# Shaping a minibinder against a Vagococcus protein-tyrosine-phosphatase

The target is a protein-tyrosine-phosphatase from Vagococcus.

Target sequence: MTKKVLIVCLGNICRSPMAEAMLRHRIEERGLSDKIEVSSRATSNWNVGQAPHAGTRKKLAEYQIDDSGIFSEQIKSEDFETYDIILGMDKQNIKDLKRMAPLQTHDKIHLYLSVLDNQSVSEVPDPYYTGDFDETYQLLDKATNHWLDEWENE

Starting binder: SNKLLKMIEKPLERFLEELKHFFEKHRHRHHHHHHDKEEAKRELKEIFEHGIQRLKKIFRYSQRKLAEQ

Predicted complex (target, then binder):
């Protein structure tokens, strides 16, 4: 049985595409491609159809992480049934997701950084507004490795 | 500083765009139904809440970066 992971942010061009590409890359490095699948979605329709933001693509390229085939898509009601775990970037994402989600699927919805025990920042900053793609990458990278450690030991 | 002012330009532009879209969406609506009026109020509240939260996150980010410098 393949674990289906969904990563969500507001626009699906900065944070969630970065996390999707990074997680997919790490899944391949660990030999887990037959056990874990990842996709990403937006809570909004603002950027549907767009490739990742140039800042996200540049940051991923600096780490030799492929972002091919990632385009912004808005989350749909069937996604809450399809995916086993749904990870939002900030508390507003969680609020919006729970407003859309059937009540029985709310237990699938978590903050991306919730896997980290002692973190001074509980939300992934939106580099669309901060301009800081490096901090966003570093936080996502740390959490991504912790999620994979958990899922690998399941 | 000039750096902080540049960082809030995009959130402000987004806020204004959301308001523009809201008023265009509701320009010709007839609020004959109580439900439609309540839905519009909730949508407007969410636009303001999202805008405020974006600004708060920008200020928190700026404060953290100053403390790290």
């Amino acid at each position: 049985m393949t674990k289906k992971v969904l990563i969500v942010c507001l626009g699906n061009i900065c944070r969630s595409p970065m996390a999707e590409a990074m997680l997919r890359h790490r899944i391949e490095e660990r030999g887990l491609s037959d056990k874990i699948e990842v996709s990403s979605r937006a809570t909004s329709n603002w950027n549907v159809g767009q490739a990742p933001h140039a800042g996200t693509r540049k940051k991923l390229a600096e780490y030799q992480i492929d972002d091919s085939g990632i385009f912004s898509e808005q989350i749909k009601s069937e996604d809450f049934e399809t995916y086993d775990i749904i990870l939002g970037m900030d508390k507003q994402n969680i609020k919006d997701l729970k407003r859309m989600a059937p009540l029985q699927t709310h237990d699938k919805i978590h903050l991306y950084l919730s896997v980290l025990d002692n973190q001074s920042v509980s939300e992934v900053p939106d580099p669309y507004y901060t301009g800081d793609f490096d901090e966003t990458y570093q936080l996502l990278d740390k959490a991504t490795n912790h999620w994979l450690d958990e899922w690998e030991n399941e | 500083s000039n750096k902080l002012l540049k960082m809030i330009e995009k959130p402000l532009e987004r806020f204004l765009e959301e308001l523009k879209h809201f008023f265009e969406k509701h320009r010709h609506r007839h609020h004959h139904h109580h439900h439609d009026k309540e839905e519009a109020k909730r949508e407007l509240k969410e636009i303001f809440e999202h805008g405020i939260q974006r600004l708060k996150k920008i200020f928190r980010y700026s404060q953290r970066k100053l403390a790290e410098q």

Every structure and binding outcome here is a prediction, with no experimental measurement behind it.

## Around the target's Tyr129, Asp132 and Arg99

Problem: Is the binder mutation P11E likely to improve, impair or maintain binding?

Solution: It likely impairs binding. Pro11, on the binder's first helix, rests against target Tyr129. A charge may suit that aromatic neighbor poorly, but the variant has no reliable pose to inspect. The starting binder remains the working design.

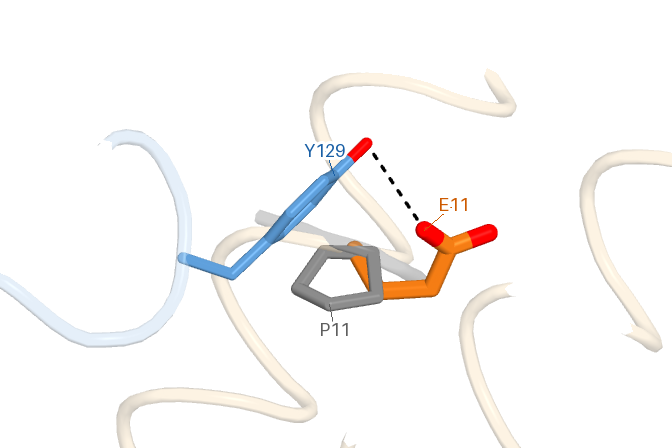
P11E near target Tyr129, with the old side chain gray, the new one orange and target residues blue. Throughout, dashed lines are the polar contacts of just the one model drawn; a bond that most other predictions lack is treated as absent in the text.

Problem: Hypothetically, would P11E/H35F leave this binder worse at holding the target, or better?

Solution: Worse, by prediction. The binder again gives up Pro11, while His35 on its second helix has no stable target contact to lose. The pose is too uncertain to show what phenylalanine does.

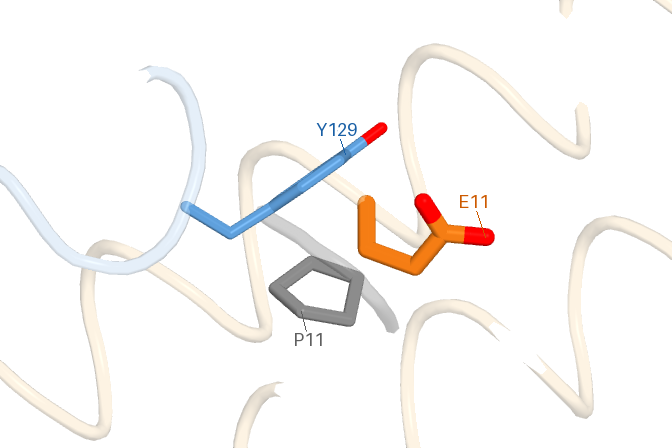
P11E beside target Tyr129.

Problem: Does the Y61H/R64I design bind more tightly than the working design?

Solution: No, predicted binding is weaker. On the second helix, binder Tyr61 touches target Thr130 and hydrogen-bonds to Asp132, while binder Arg64 meets target Val121 and forms a salt bridge with Glu135. Either replacement could hurt, and the variant cannot be placed confidently.

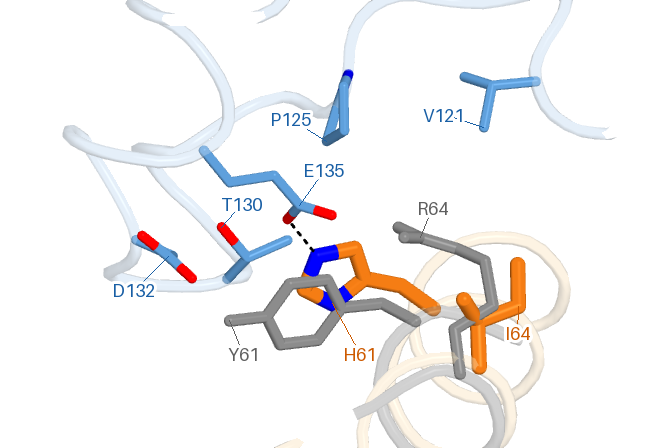
Y61H/R64I with target Val121, Pro125, Thr130, Asp132 and Glu135.

Problem: Up, down or flat: where does H50Y/Y61V take binding?

Solution: Down, as computed. Binder His50 hydrogen-bonds to target Gln92, and valine cannot reproduce Tyr61's bond to target Asp132. No dependable pose emerges, and neither mutation can be blamed alone.

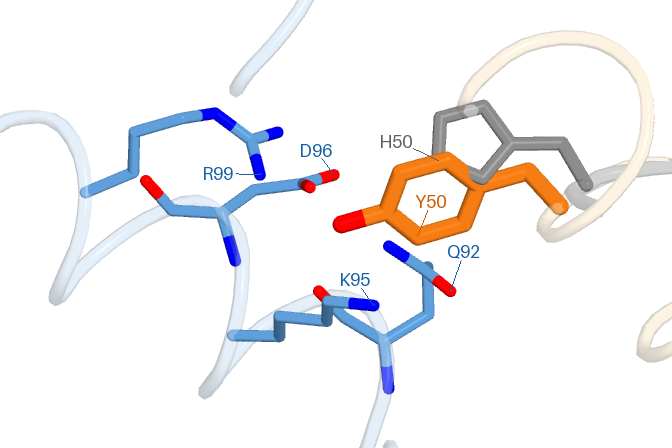
H50Y, laid onto the earlier design's pose, with target Gln92, Lys95, Asp96 and Arg99.

Problem: Suppose E46I is introduced. What happens to binding?

Solution: It likely improves greatly. Binder Glu46, on the second helix, forms a salt bridge with target Arg99. Isoleucine drops that pairing but still lies against the arginine, perhaps suiting its hydrocarbon stem. Binder Glu49 gains a hydrogen bond to target Gln92, though it also nears the like-charged Asp96. E46I enters the working design.

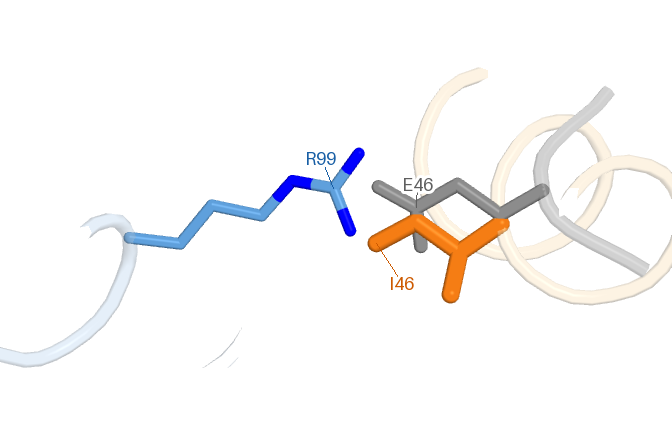
E46I beside target Arg99.

Problem: Should we expect Y61R to improve, impair or maintain binding?

Solution: It likely impairs binding severely. Arginine might seem a match for target Asp132, yet no reliable pose results. Tyrosine's ring and hydroxyl probably fit target Thr130 and Asp132 better than a flexible charge does.

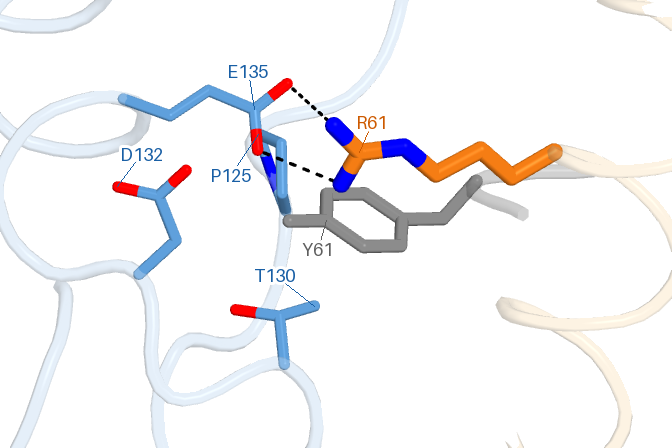
Y61R with target Pro125, Thr130, Asp132 and Glu135.

Problem: Would P11D leave the binder better or worse at binding?

Solution: Worse, in the prediction. Aspartate keeps proline's contact with target Tyr129, and binder Met7 gains one there, so contacts alone do not explain the decline. As with glutamate, an acid may be unwelcome beside this ring.

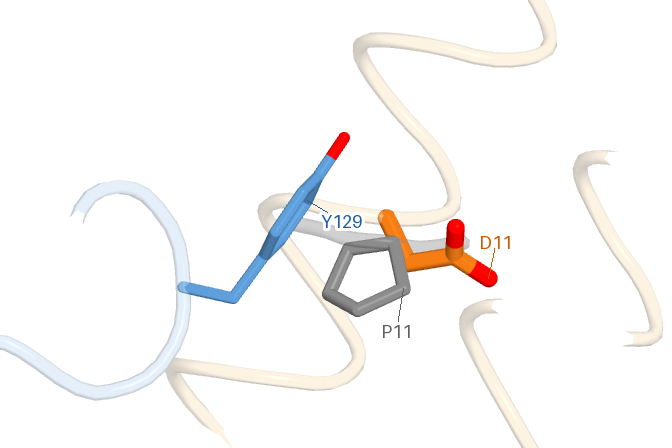
P11D beside target Tyr129.

## The target's Asp90 and the stretch from Val121 to Glu135

Problem: Does R14Q/K57M hold the target more tightly than the working design?

Solution: Yes, it is predicted to. On the second helix, binder Lys57 lies against target Asp90, whereas methionine settles against Pro125, Asp126, Tyr129 and Thr130. That surface plausibly favors a flexible, nonpolar chain. On the first helix, binder Arg14 leans on target Trp46, while glutamine only grazes Trp46 and Tyr129.

Binder Gln53 gains a hydrogen bond to target Asp90 and binder Arg60 a salt bridge to target Glu123, while binder His50 loses its bond to target Gln92. Both mutations carry forward, their separate contributions unknown.

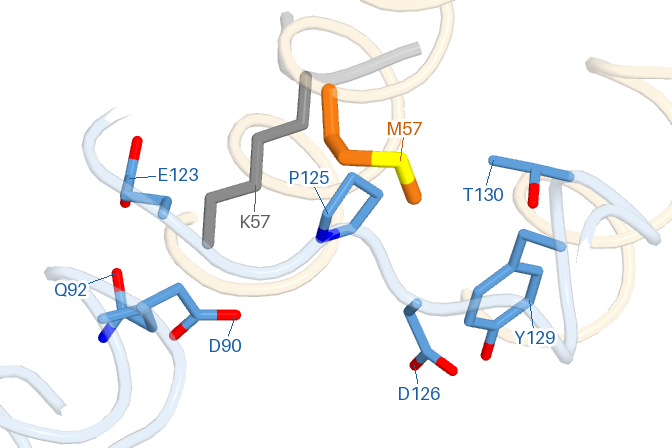
K57M with target Asp90, Gln92, Glu123, Pro125, Asp126, Tyr129 and Thr130.

Problem: Is binding up, down or flat with P11F/Q53H?

Solution: Up, as modelled. Binder His53 stays against target Gln92 and Asp90, trading glutamine's hydrogen bond to Asp90 for one to Glu123. Binder Phe11 only brushes target Tyr129, but binder Met7 and Gln14 now meet target Tyr129 and Tyr128, respectively. Binder Lys10 loses its bond to the backbone of target Tyr128. The pair joins the working design, with neither credited alone.

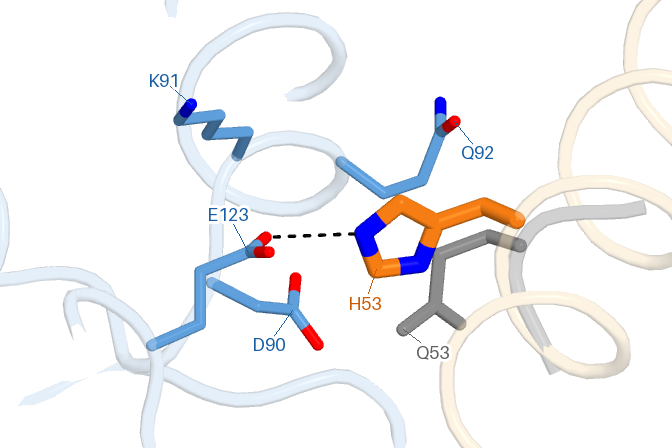
Q53H with target Asp90, Lys91, Gln92 and Glu123.

Problem: What would happen to binding if R64Y were introduced?

Solution: It would probably weaken. Tyrosine hardly reaches target Glu135, giving up arginine's salt bridge there and its contact with Val121. Binder Met57 also slips off target Pro125, Asp126 and Thr130. A long, positive side chain seems useful at position 64.

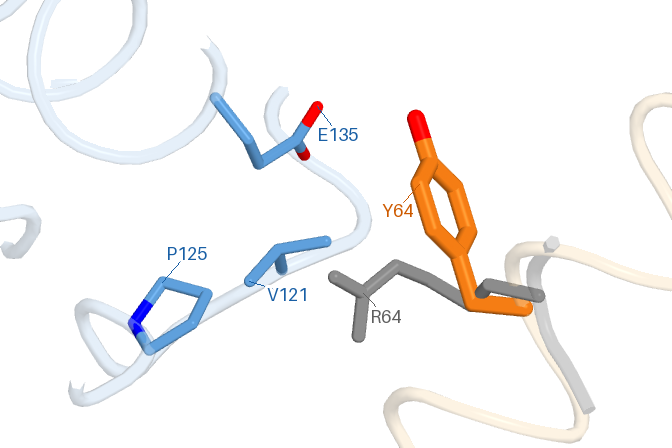
R64Y with target Val121, Pro125 and Glu135.

Problem: Does M57S/Y61L improve, impair or maintain binding?

Solution: It likely impairs binding badly. Serine loses methionine's broad contact and merely skims target Glu123. Leucine keeps target Thr130 but loses Asp132 and Glu135, and binder Ile58 leaves target Tyr129. Together, the smaller side chains probably cover too little surface.

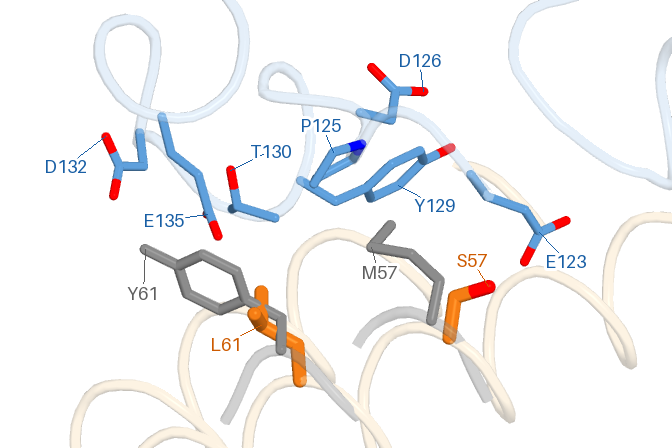
M57S/Y61L with target Glu123, Pro125, Asp126, Tyr129, Thr130, Asp132 and Glu135.

## The first helix at the target's Trp46

Problem: With I8L/H21R, would this design be a worse binder of the target or a better one?

Solution: Neither, by prediction. Binder position 8 makes no lasting target contact either way, and Arg21 lies against target Trp46 as histidine does. The working design stays unchanged.

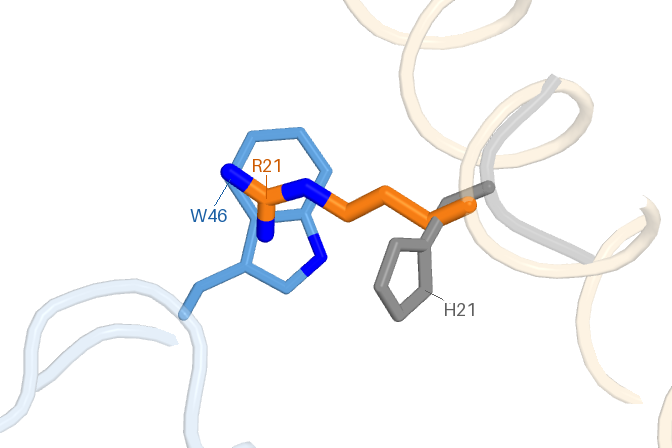
H21R beside target Trp46.

Problem: Does E17L/H21R bind more tightly than the working design?

Solution: No, predicted binding is essentially unchanged. Binder Arg21 keeps the contact with target Trp46, while Leu17 loses glutamate's. Binder Gln14 also leaves target Tyr128, apparently at little cost.

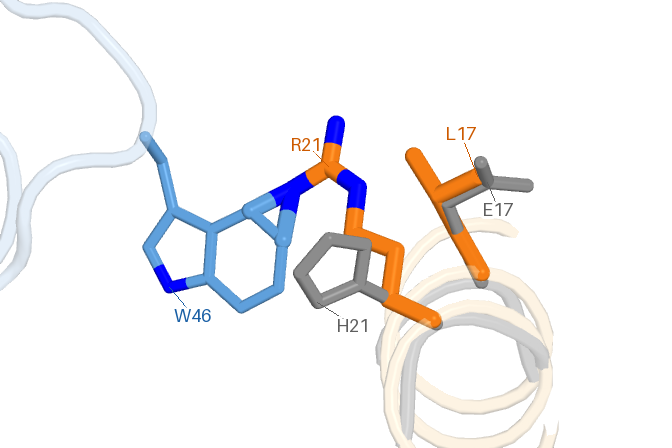
E17L/H21R beside target Trp46.

Problem: Up, down or flat: what does E17L do alone?

Solution: Flat, as computed. Here leucine touches target Trp46 just as glutamate does, suggesting that binder position 17 needs no charge. The mutation is not kept.

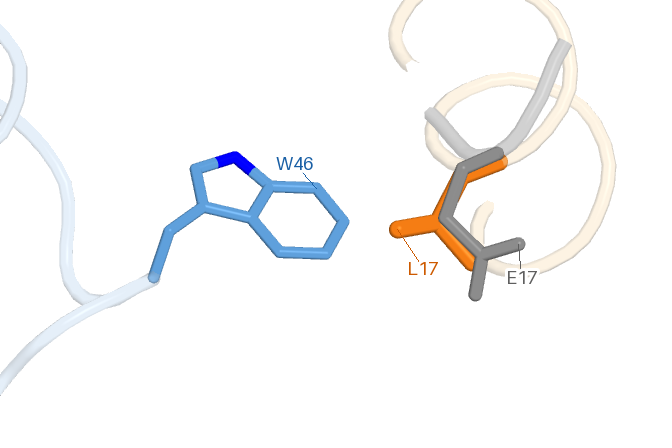
E17L beside target Trp46.

Problem: Suppose the binder takes E17N/E18A. How does binding respond?

Solution: It probably weakens sharply. Both binder glutamates touch target Trp46. Ala18 still does, but Asn17 does not. Binder Arg54 gains contact with that ring, while binder Met57 leaves target Pro125, Asp126 and Thr130. The cost may come from this wider rearrangement, which cannot be assigned to either mutation.

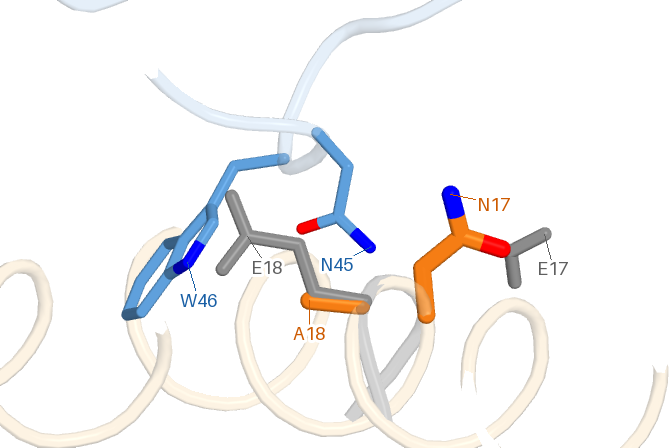
E17N/E18A with target Asn45 and Trp46, the old binder laid onto the new pose.

## The target's Gln92 and the edges of the interface

Problem: Is K3Q/E49Q expected to improve, impair or maintain binding?

Solution: It likely impairs binding. Binder Glu49 hydrogen-bonds to target Gln92 and pairs with Arg99, whereas glutamine only grazes Gln92. Removing the like charge near target Asp96 apparently does not compensate. Binder Met57 also shifts from target Pro125, Asp126 and Thr130 to Asp90 and Glu123. Binder position 3 skims target Thr130 either way.

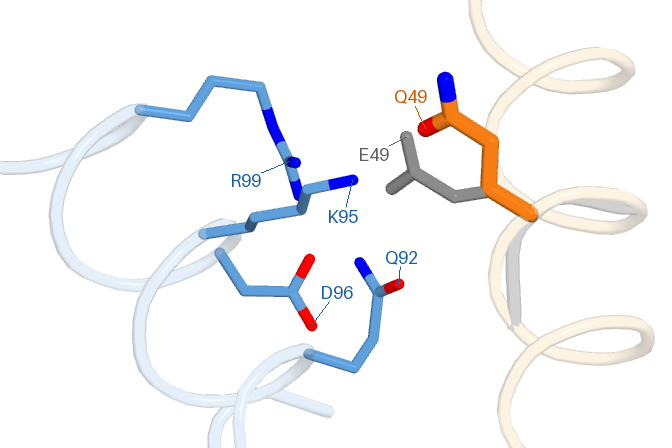
E49Q with target Gln92, Lys95, Asp96 and Arg99.

Problem: Would K3Q alone be better or worse for binding?

Solution: Neither, in the prediction. Lysine and glutamine both scarcely reach target Thr130. This points to E49Q as the likely cause of the previous decline.

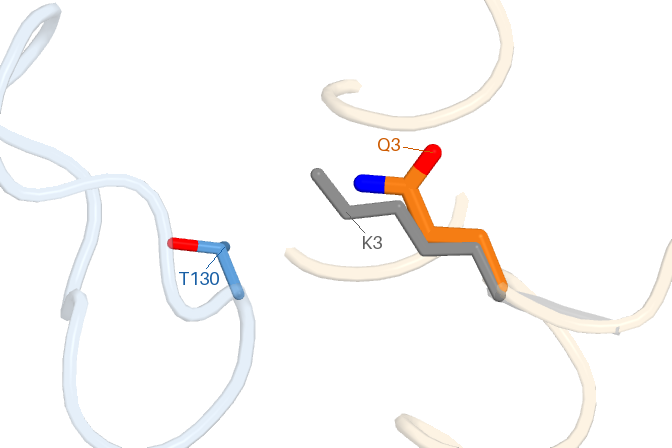
K3Q near target Thr130.

Problem: Does L12R tighten binding relative to the working design?

Solution: No, modelled binding is about the same. Neither side chain at this first-helix position contacts the target consistently, and the mutation is left out.

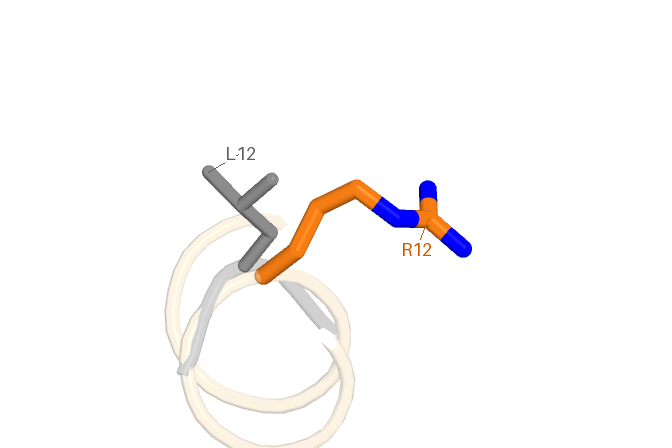
L12R, with no target residue close enough to draw.

## The whole interface

The best design carries P11F/R14Q/E46I/Q53H/K57M. It is predicted to bind far better than the starting binder, with a confidently modelled interface.

Final binder: SNKLLKMIEKFLEQFLEELKHFFEKHRHRHHHHHHDKEEAKRELKIIFEHGIHRLKMIFRYSQRKLAEQ

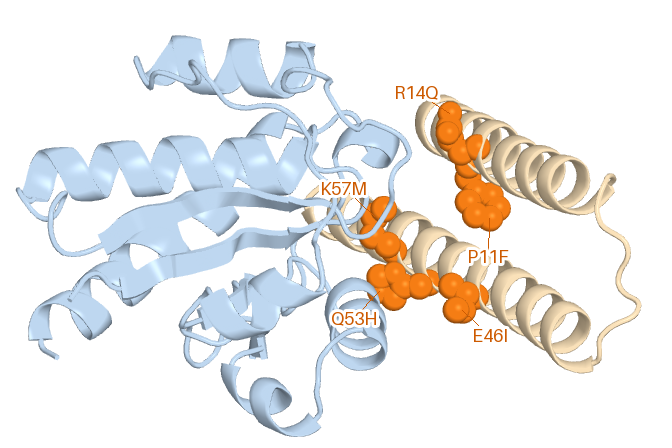
The final complex, with the target pale blue, the binder pale orange and side chains that differ from the start as orange spheres.

On the binder's second helix, the predictions favor nonpolar isoleucine at 46 against target Arg99, the clearest single gain. They also favor keeping tyrosine at 61 for target Thr130 and Asp132, positive arginine at 64 for Glu135, and acidic glutamate at 49 for Gln92 and Arg99. Methionine at 57, lying across target Pro125, Asp126, Tyr129 and Thr130, and histidine at 53, bonding to Glu123, look suitable too, though each arrives with a partner mutation.

The first helix covers the target's aromatic Trp46, Tyr128 and Tyr129, and tolerates the substitutions tried at binder positions 3, 8, 12 and 21, as well as leucine at 17. The predictions argue against acids at 11, shortening 17 and 18 together, replacing binder Tyr61, and changes that draw binder Met57 off its patch.